Scientist: The target is a bacterial chorismate mutase: MNDDQNTTTSLDLAKIREDIDSVDQQIQQLINRRARLAEAVAKAKFASEENPLFYRPEREAQVLRNVMERNEGPLSDTTMARLFREIMS

The starting antibody Fv is: VH: QVQLVQSGAEVKETGESLNISCKVSGNSFDYYKVSWVRQMPGNGLEWMGRIVLSNSYTNYRPSFQGHVTISADKSTSTAYLQWRSLKASDTAMYYCARVGPEYDDDGETLPGFAIWGQGTMVTVSS VL: EIVMTQSPLTLPVTPGAPASISCRSSQSVYLPGVGDMLDWYLQKPGQSPQLLIYLGSKRFSGVPDRFSGSGSGTDFTLKISRVEAEDVGVYYCMQFLDTVDFGQGTRLEIK

Backbone model:
Amino acid sequence: MNDDQNTTTSLDLAKIREDIDSVDQQIQQLINRRARLAEAVAKAKFASEENPLFYRPEREAQVLRNVMERNEGPLSDTTMARLFREIMS
Amino acid sequence: QVQLVQSGAEVKETGESLNISCKVSGNSFDYYKVSWVRQMPGNGLEWMGRIVLSNSYTNYRPSFQGHVTISADKSTSTAYLQWRSLKASDTAMYYCARVGPEYDDDGETLPGFAIWGQGTMVTVSS
Amino acid sequence: EIVMTQSPLTLPVTPGAPASISCRSSQSVYLPGVGDMLDWYLQKPGQSPQLLIYLGSKRFSGVPDRFSGSGSGTDFTLKISRVEAEDVGVYYCMQFLDTVDFGQGTRLEIK
């Protein structure tokens, strides 16, 4: 009988799935928090009477390059950059 | 200043094992990525793979997967390129090169290989 | 894997004359939001490669302004406005979206 081995394997998988679910919720919260900060930046630019591009292509590129440089995997640098660009848009 | 210092030239025979090294000196290790590049005699440059020093996560060019092993020792900031059994076709110059925290004159990050090791010549005879 | 094709493979140039090297990729090397993931390197005789141009057109620190890069997507050009003796070596284009692929190299020679 493999009950102890099966129970340990099932417990390990269930814990991993629970951890993934928790991480997914944190990602959702952080993306929305980031969106609220981006809105605050836009409002601050209007209050200062700048006629704004709400974002600057040069600054976007710099952010994405920094994301790639800091990335340690397992996702590739370019995958991480694509994800962040979606988040920023 | 960050430098990549490679181990010395090697003269080996077919079937022998080999481990050559690339030591990173200078800055932080948090996200250094070290690539290995092969240059066969009279030929161009060929990317072999890369390793993230902090966690040893490794990417290989598919044609090198299983033929060499790229590894790292983060306590010594050293990347390695290893063969279990050398072939005559492994005769080449091997460079390490770094992607990571380097900046241009304007302070913007660089995505390419700004820093290269001096090269390790490996000669394999039968 | 992206095939990078350089032309010409050998480029004899009179000192002071301009030089132009072409690099074409089998698929786009453009990364949205970042730019073209395309570098140029020079390997002088007996030396390690050195970075000249990154992101298709940006000069690396210390590179003379006689070197320039242009192009986008799949078609890139490195130009040297006035070739000097110290420019002798092999020039490589390189793409690095996920894997890294070099062109076969262009040997620049003074004649």
């Amino acid at each position: 009988m493999n009950d102890d081995q099966n129970t340990t394997t099932s417990l390990d998988l269930a814990k991993i799935r629970e951890d993934i679910d928790s991480v997914d919720q944190q990602i959702q919260q952080l993306i929305n928090r980031r969106a609220r900060l981006a809105e605050a930046v836009a409002k601050a630019k209007f209050a200062s009477e700048e006629n704004p591009l709400f974002y600057r292509p040069e600054r976007e590129a710099q952010v994405l390059r920094n994301v790639m440089e800091r990335n340690e995997g397992p996702l590739s640098d370019t995958t991480m950059a694509r994800l962040f660009r979606e988040i920023m848009s | 200043q960050v430098q990549l210092v490679q181990s010395g030239a090697e003269v080996k025979e077919t079937g022998e094992s080999l481990n050559i090294s690339c030591k990173v000196s200078g800055n932080s290790f948090d996200y250094y990525k070290v690539s290995w590049v092969r240059q066969m005699p009279g030929n161009g440059l060929e990317w072999m793979g890369r390793i993230v020093l902090s966690n040893s996560y490794t990417n290989y060019r598919p044609s090198f997967q299983g033929h060499v092993t790229i590894s790292a020792d983060k306590s010594t900031s050293t990347a390695y390129l290893q063969w279990r059994s050398l072939k005559a076709s492994d005769t080449a110059m091997y460079y390490c090169a770094r992607v990571g925290p380097e900046y241009d004159d304007d302070g913007e990050t660089l995505p390419g290989f700004a820093i290269w090791g001096q090269g390790t010549m490996v000669t394999v005879s039968s | 894997e992206i095939v990078m094709t350089q032309s010409p493979l050998t480029l004899p140039v009179t000192p002071g004359a301009p030089a132009s090297i072409s690099c074409r990729s089998s698929q786009s090397v453009y990364l949205p939001g970042v730019g073209d993931m395309l570098d140029w390197y020079l390997q002088k005789p007996g030396q390690s490669p050195q970075l000249l141009i990154y992101l298709g057109s940006k000069r690396f620190s210390g590179v003379p302004d006689r070197f320039s890069g242009s192009g986008s997507g799949t078609d890139f050009t490195l130009k040297i406005s006035r070739v000097e003796a110290e420019d002798v070596g092999v020039y490589y284009c390189m793409q690095f979206l996920d894997t890294v692929d070099f062109g076969q190299g262009t040997r620049l020679e003074i004649k």

Where do they meet?

Colleague: On a helix, loop and second helix running roughly from target Arg56 to Arg85. Numbering is sequential along each chain, not by an antibody scheme. VH CDR-H1 and CDR-H2 cover target Met68 to Pro74, while CDR-H3 reaches Arg65 and Asn66. VL lies against target Leu64, Arg65, Met68, Thr78 and Arg85. All structures and binding outcomes here are computed rather than measured.

Scientist: Is VH K33R tolerated without loss of affinity?

Colleague: Yes, predicted affinity is about the same, so the start remains our reference, the best design so far. In CDR-H1, lysine hydrogen-bonds to the backbone of target Met68 and Asn71 and pairs with Asp77. Arginine keeps these and adds a salt bridge to Glu69, but some packing elsewhere disappears.

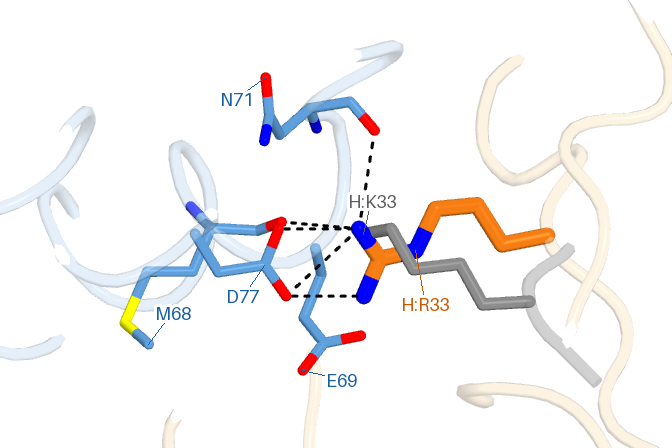
VH K33R with target Met68, Glu69, Asn71 and Asp77, showing the old side chain in gray, the new in orange and the target in blue. These views use one predicted model apiece and draw its polar contacts as dashes; the text goes by what most predictions agree on, which may be fewer bonds.

Scientist: Does VH Y57D with VL L97D/D98T gain or lose affinity?

Colleague: It loses predicted affinity. VH Tyr57 rests on target Gly73 and Pro74, VL Leu97 on Thr78, and VL Asp98 hydrogen-bonds to Ser76 and Thr78. The variant has no reliable pose, but aspartates probably replace those packing surfaces poorly.

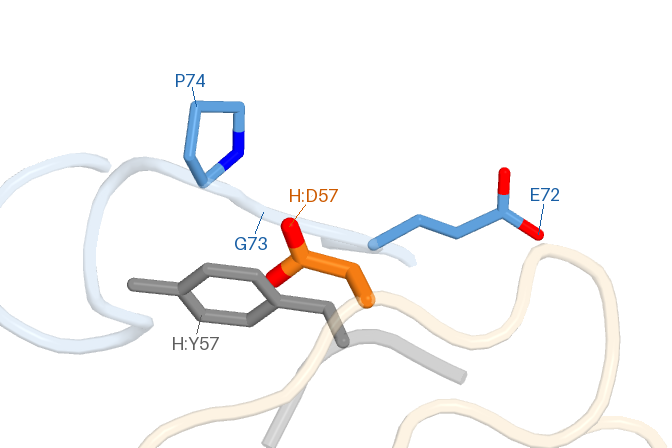
VH Y57D with target Glu72, Gly73 and Pro74.

Scientist: What's VH S54F/G100L with VL P32I likely to do to binding?

Colleague: Diminish it greatly, the prediction says. Phenylalanine cannot make the hydrogen bond from VH Ser54 to target Glu72. VH Gly100 grazes target Glu69 and VL Pro32 lies against Arg85, so crowding is possible, though the new arrangement is uncertain.

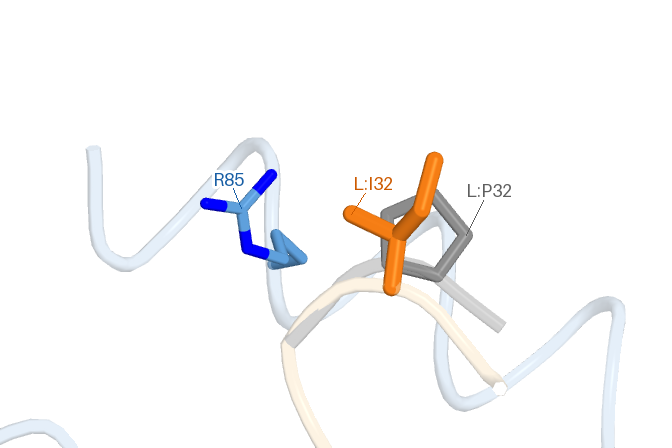
VL P32I with target Arg85.

Scientist: Is VH Y31K with VL P32M/V34P tolerated?

Colleague: No, predicted affinity falls sharply. VH Tyr31 covers target Glu69, Arg70 and Glu72, while the two CDR-L1 residues meet Arg85, Leu64 and Arg65. Moving a proline might reshape that loop, but no dependable structure confirms it.

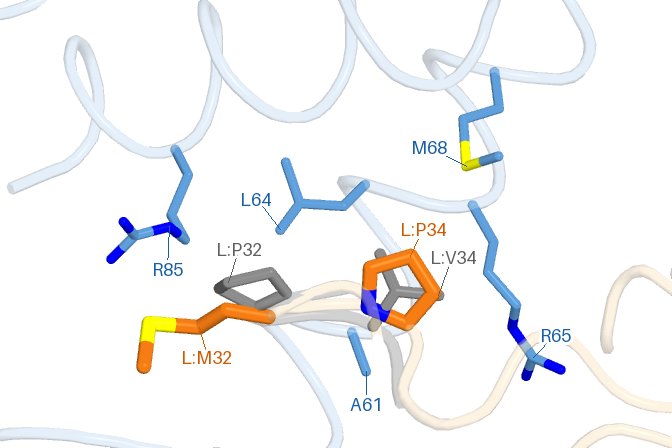
VL P32M/V34P with target Ala61, Leu64, Arg65, Met68 and Arg85.

Scientist: Does VH Y31D/V52S/T109K gain or lose against the reference?

Colleague: It loses heavily in the prediction and cannot be placed with confidence. VH Thr109 hydrogen-bonds to target Arg65 and Asn66, and lysine could be repelled by that arginine. Shrinking VH Tyr31 and Val52 may also remove packing around target Glu72.

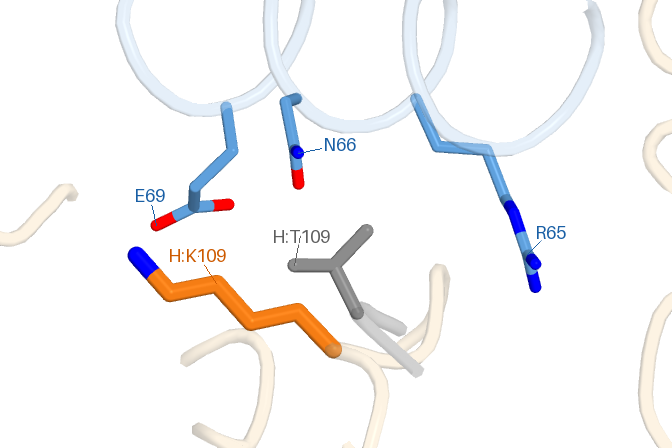
VH T109K with target Arg65, Asn66 and Glu69.

Scientist: What should VH K33H/E102N with VL G33Q do?

Colleague: Binding is predicted to be much weaker, with no trustworthy pose. Histidine, shorter and mostly neutral, probably loses the salt bridge to target Asp77. VH Glu102 has no stable contact and VL Gly33 only skims the target, but those changes could matter too.

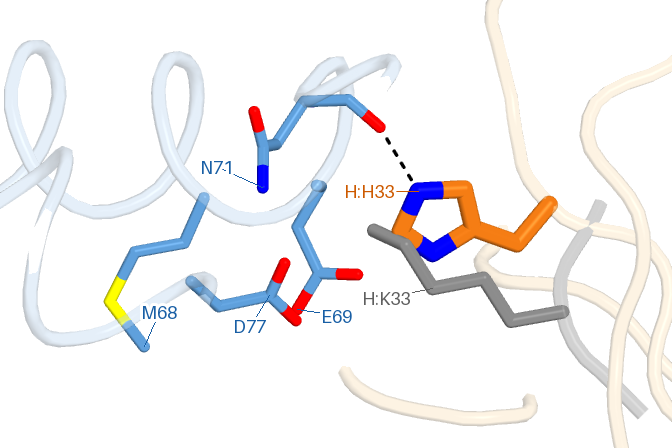
VH K33H with target Met68, Glu69, Asn71 and Asp77.

Scientist: Does affinity survive VH E108M with VL L31E/P32W?

Colleague: No, it is predicted to drop. Methionine gives up a salt bridge to target Arg65, glutamate puts charge where VL Leu31 meets Met68, Thr78 and Arg82, and tryptophan adds bulk near Arg85. The geometry is too uncertain to separate these effects.

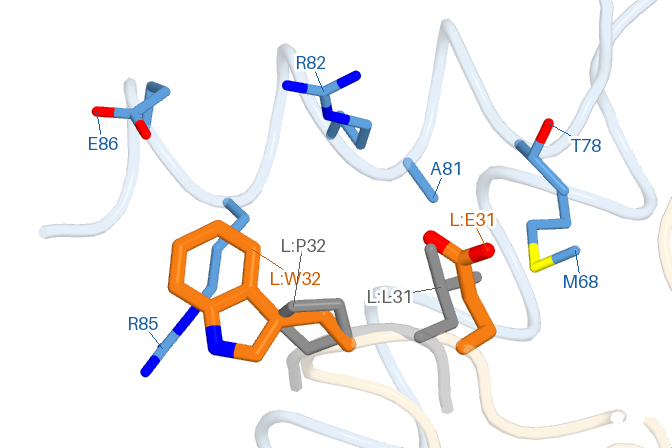
VL L31E/P32W with target Met68, Thr78, Ala81, Arg82, Arg85 and Glu86.

Scientist: Does VH P111T gain or lose affinity?

Colleague: It gains predicted affinity and becomes the reference. This CDR-H3 proline makes no lasting contact, whereas threonine forms a backbone hydrogen bond to target Arg65. VH Val99 and Leu110 also settle against target Glu69, although a few other contacts go. Removing proline's constraint plausibly lets the loop fit the helix better.

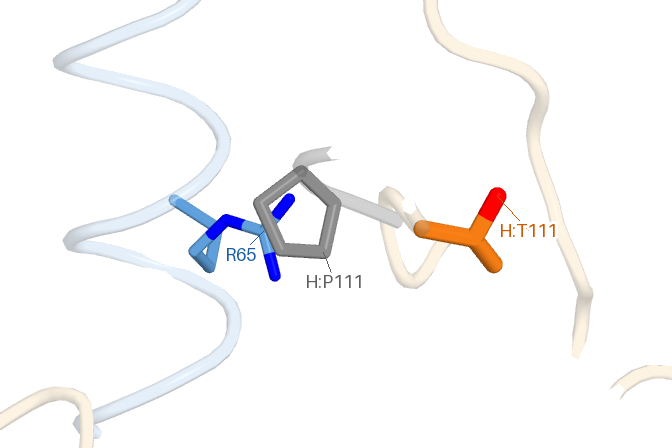
VH P111T with target Arg65, the old binder laid onto the new pose.

Scientist: What's VH L110P with VL L31N/F96L likely to do?

Colleague: Weaken predicted binding greatly. VH Leu110's packing on target Arg65, Asn66 and Glu69 vanishes, as does VH Thr111's backbone bond. Polar VL Asn31 only brushes target Met68 and Thr78, where leucine fits closely, and VL Leu96 loses phenylalanine's faint contact with Arg65. No single change can be blamed.

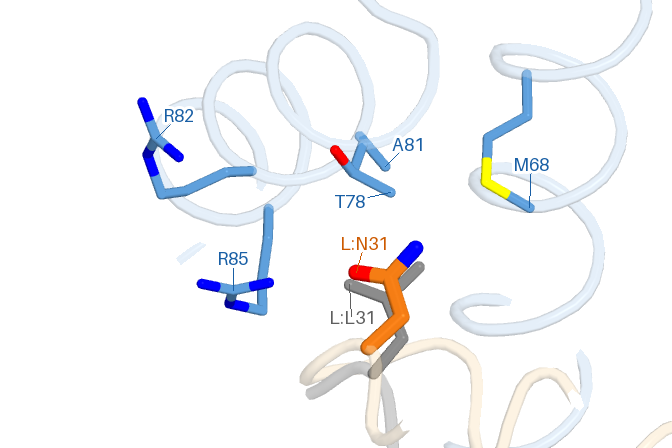
VL L31N with target Met68, Thr78, Ala81, Arg82 and Arg85.

Scientist: Is VH K33L with VL Y54F/L55P tolerated?

Colleague: No, computed affinity is far lower, and the pose is unresolved. Leucine cannot supply lysine's hydrogen bonds or its salt bridge to target Asp77. Both original VL residues merely graze target Arg65, though proline might distort CDR-L2.

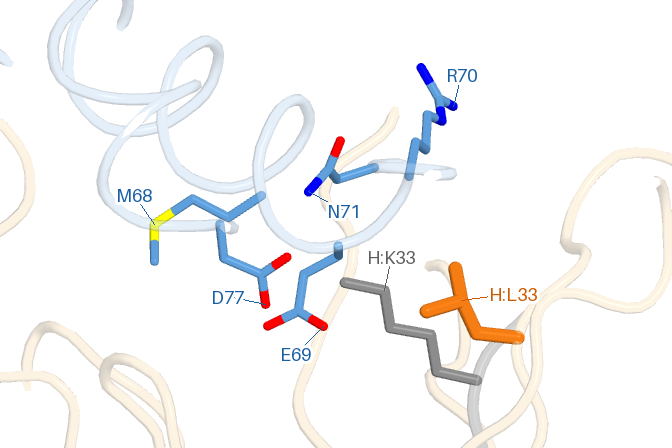
VH K33L with target Met68, Glu69, Arg70, Asn71 and Asp77.

Scientist: Does VH Y32F/K33R/P101Y gain or lose?

Colleague: It gains predicted affinity, and all three changes enter the reference. VH Arg33 bridges target Glu69 and Asp77, here without lysine's bonds to the backbone. Neither VH Phe32 nor Tyr101 holds a steady contact. Since K33R alone is neutral in the starting design, its value may depend on its surroundings, or the other changes may help indirectly.

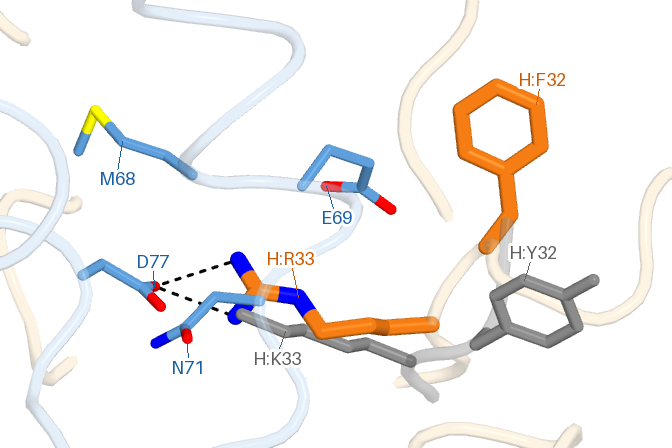
VH Y32F/K33R with target Met68, Glu69, Asn71 and Asp77.

Scientist: What's VL D98P likely to do?

Colleague: Cut predicted affinity severely. Despite the like charge of nearby target Asp77, this CDR-L3 aspartate hydrogen-bonds to the backbone of Asp77 and Thr78 and to Thr78's side chain. Proline loses all of that, suggesting these bonds are an anchor.

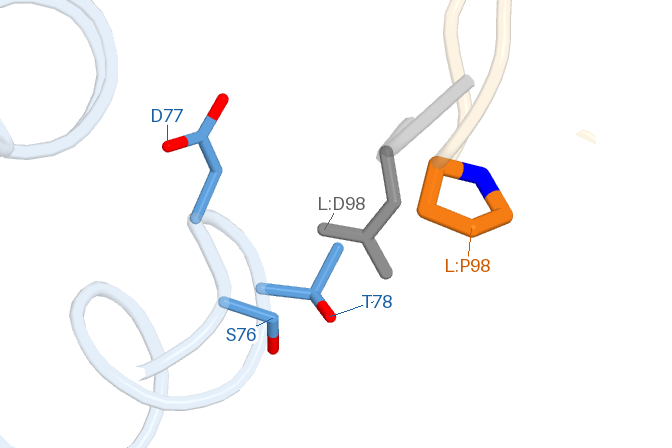
VL D98P with target Ser76, Asp77 and Thr78.

Scientist: Is VL F96S tolerated?

Colleague: Yes, predicted affinity is essentially unchanged, and the reference stays. Serine loses the ring's contact with target Arg65, and VL Met37 leaves target Met68, so that packing seems dispensable here.

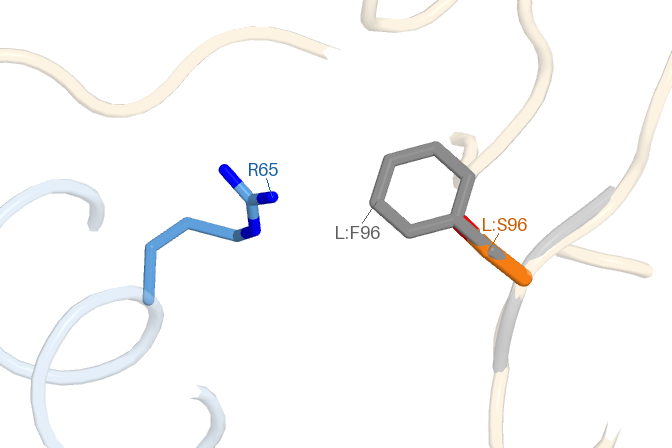
VL F96S with target Arg65.

Scientist: Does VH D104T gain or lose affinity?

Colleague: Neither; modelled affinity is conserved, and the change is not kept. It removes a CDR-H3 hydrogen bond to target Gln62, but also a like charge near Glu58, while VH Leu110 gains a backbone bond to Arg65. These may cancel.

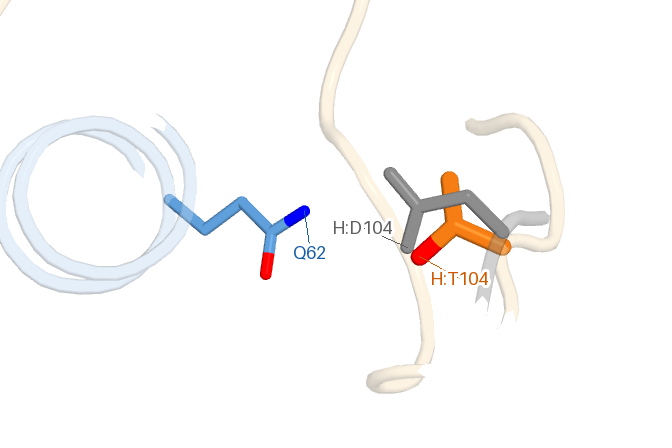
VH D104T with target Gln62.

Scientist: What should VH S54L/G107T with VL L97F do to binding?

Colleague: It is expected to diminish it. VH Leu54 loses serine's hydrogen bond to target Glu72, a plausible cause though not an isolated one. VH Thr107 remains peripheral, and VL Phe97 rests on target Thr78 as leucine does.

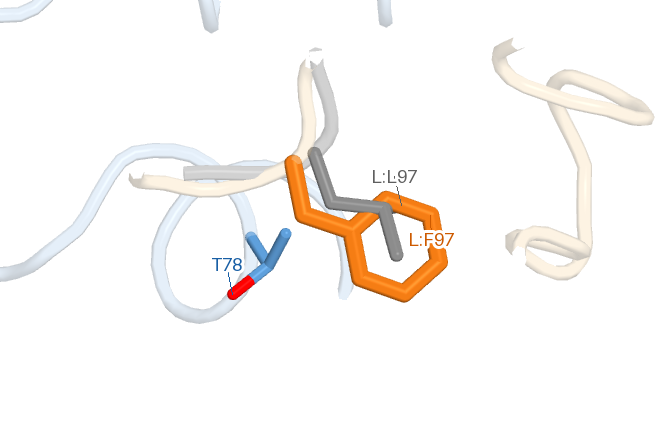
VL L97F with target Thr78.

Scientist: Is VH V52A/E108S/L110P tolerated?

Colleague: Yes, predicted affinity even improves, making this the reference. VH Ala52 still meets target Glu72. Where VH Glu108 only grazes target Gln62, serine makes backbone bonds to Gln62 and Asn66, and VH Asp106 adds one to Arg59. VH Pro110 keeps leucine's packing, unlike in the earlier L110P design, so its effect apparently depends on context.

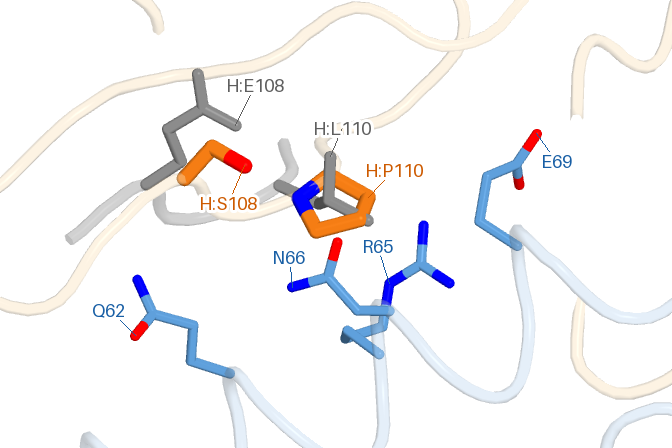
VH E108S/L110P with target Gln62, Arg65, Asn66 and Glu69.

Scientist: Does VH S54G/Y57R with VL P32F gain or lose?

Colleague: It loses predicted affinity. Target Glu72 loses both VH Ser54's hydrogen bond and VH Tyr57's packing. VL Phe32 still meets target Arg85, but neighboring VL Gly33 loses its backbone bond to Ala61. A new salt bridge from VH Arg50 to target Asp77 apparently cannot compensate.

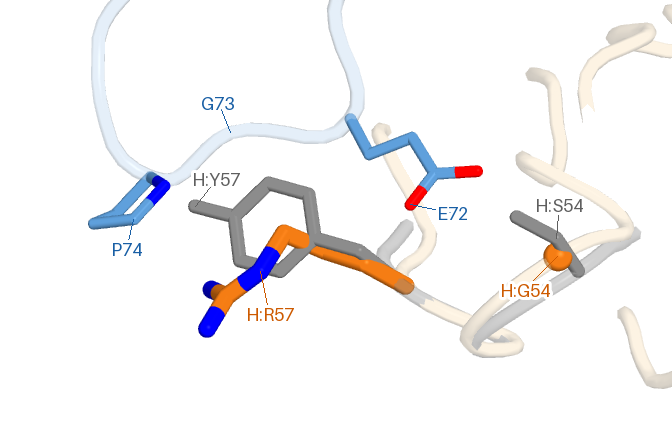
VH S54G/Y57R with target Glu72, Gly73 and Pro74.

Scientist: Which design is best overall?

Colleague: The one carrying VH Y32F/K33R/V52A/P101Y/E108S/L110P/P111T, with VL unchanged. It is predicted to bind far better than the start, with moderate confidence in its interface: VH: QVQLVQSGAEVKETGESLNISCKVSGNSFDYFRVSWVRQMPGNGLEWMGRIALSNSYTNYRPSFQGHVTISADKSTSTAYLQWRSLKASDTAMYYCARVGYEYDDDGSTPTGFAIWGQGTMVTVSS VL: EIVMTQSPLTLPVTPGAPASISCRSSQSVYLPGVGDMLDWYLQKPGQSPQLLIYLGSKRFSGVPDRFSGSGSGTDFTLKISRVEAEDVGVYYCMQFLDTVDFGQGTRLEIK

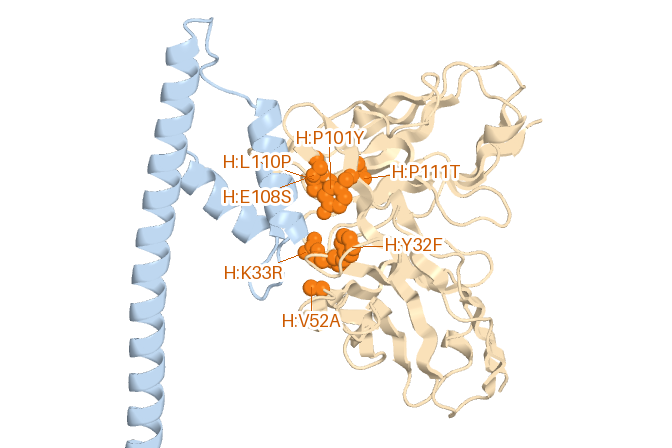
The final complex, with the target pale blue, the binder pale orange and side chains that differ from the start as orange spheres.

Scientist: So what does this target want from a binder?

Colleague: The predictions favor a long, positive side chain at VH 33, facing target Glu69 and Asp77, and a hydrogen-bond acceptor such as aspartate at VL 98, beside Thr78. They also favor a CDR-H3 whose backbone reaches target Gln62, Arg65 and Asn66, with threonine at VH 111 and, less certainly, serine at VH 108.

Evidence from combined changes points to a small hydroxyl at VH 54 for target Glu72, aromatics at VH 31 and 57, and nonpolar packing from VL Leu31, Pro32 and Val34. VL 96 and VH 104 have some latitude. The predictions argue against proline at VL 98 and, more tentatively, against removing the charge at VH 33 or putting polar side chains at VL 31.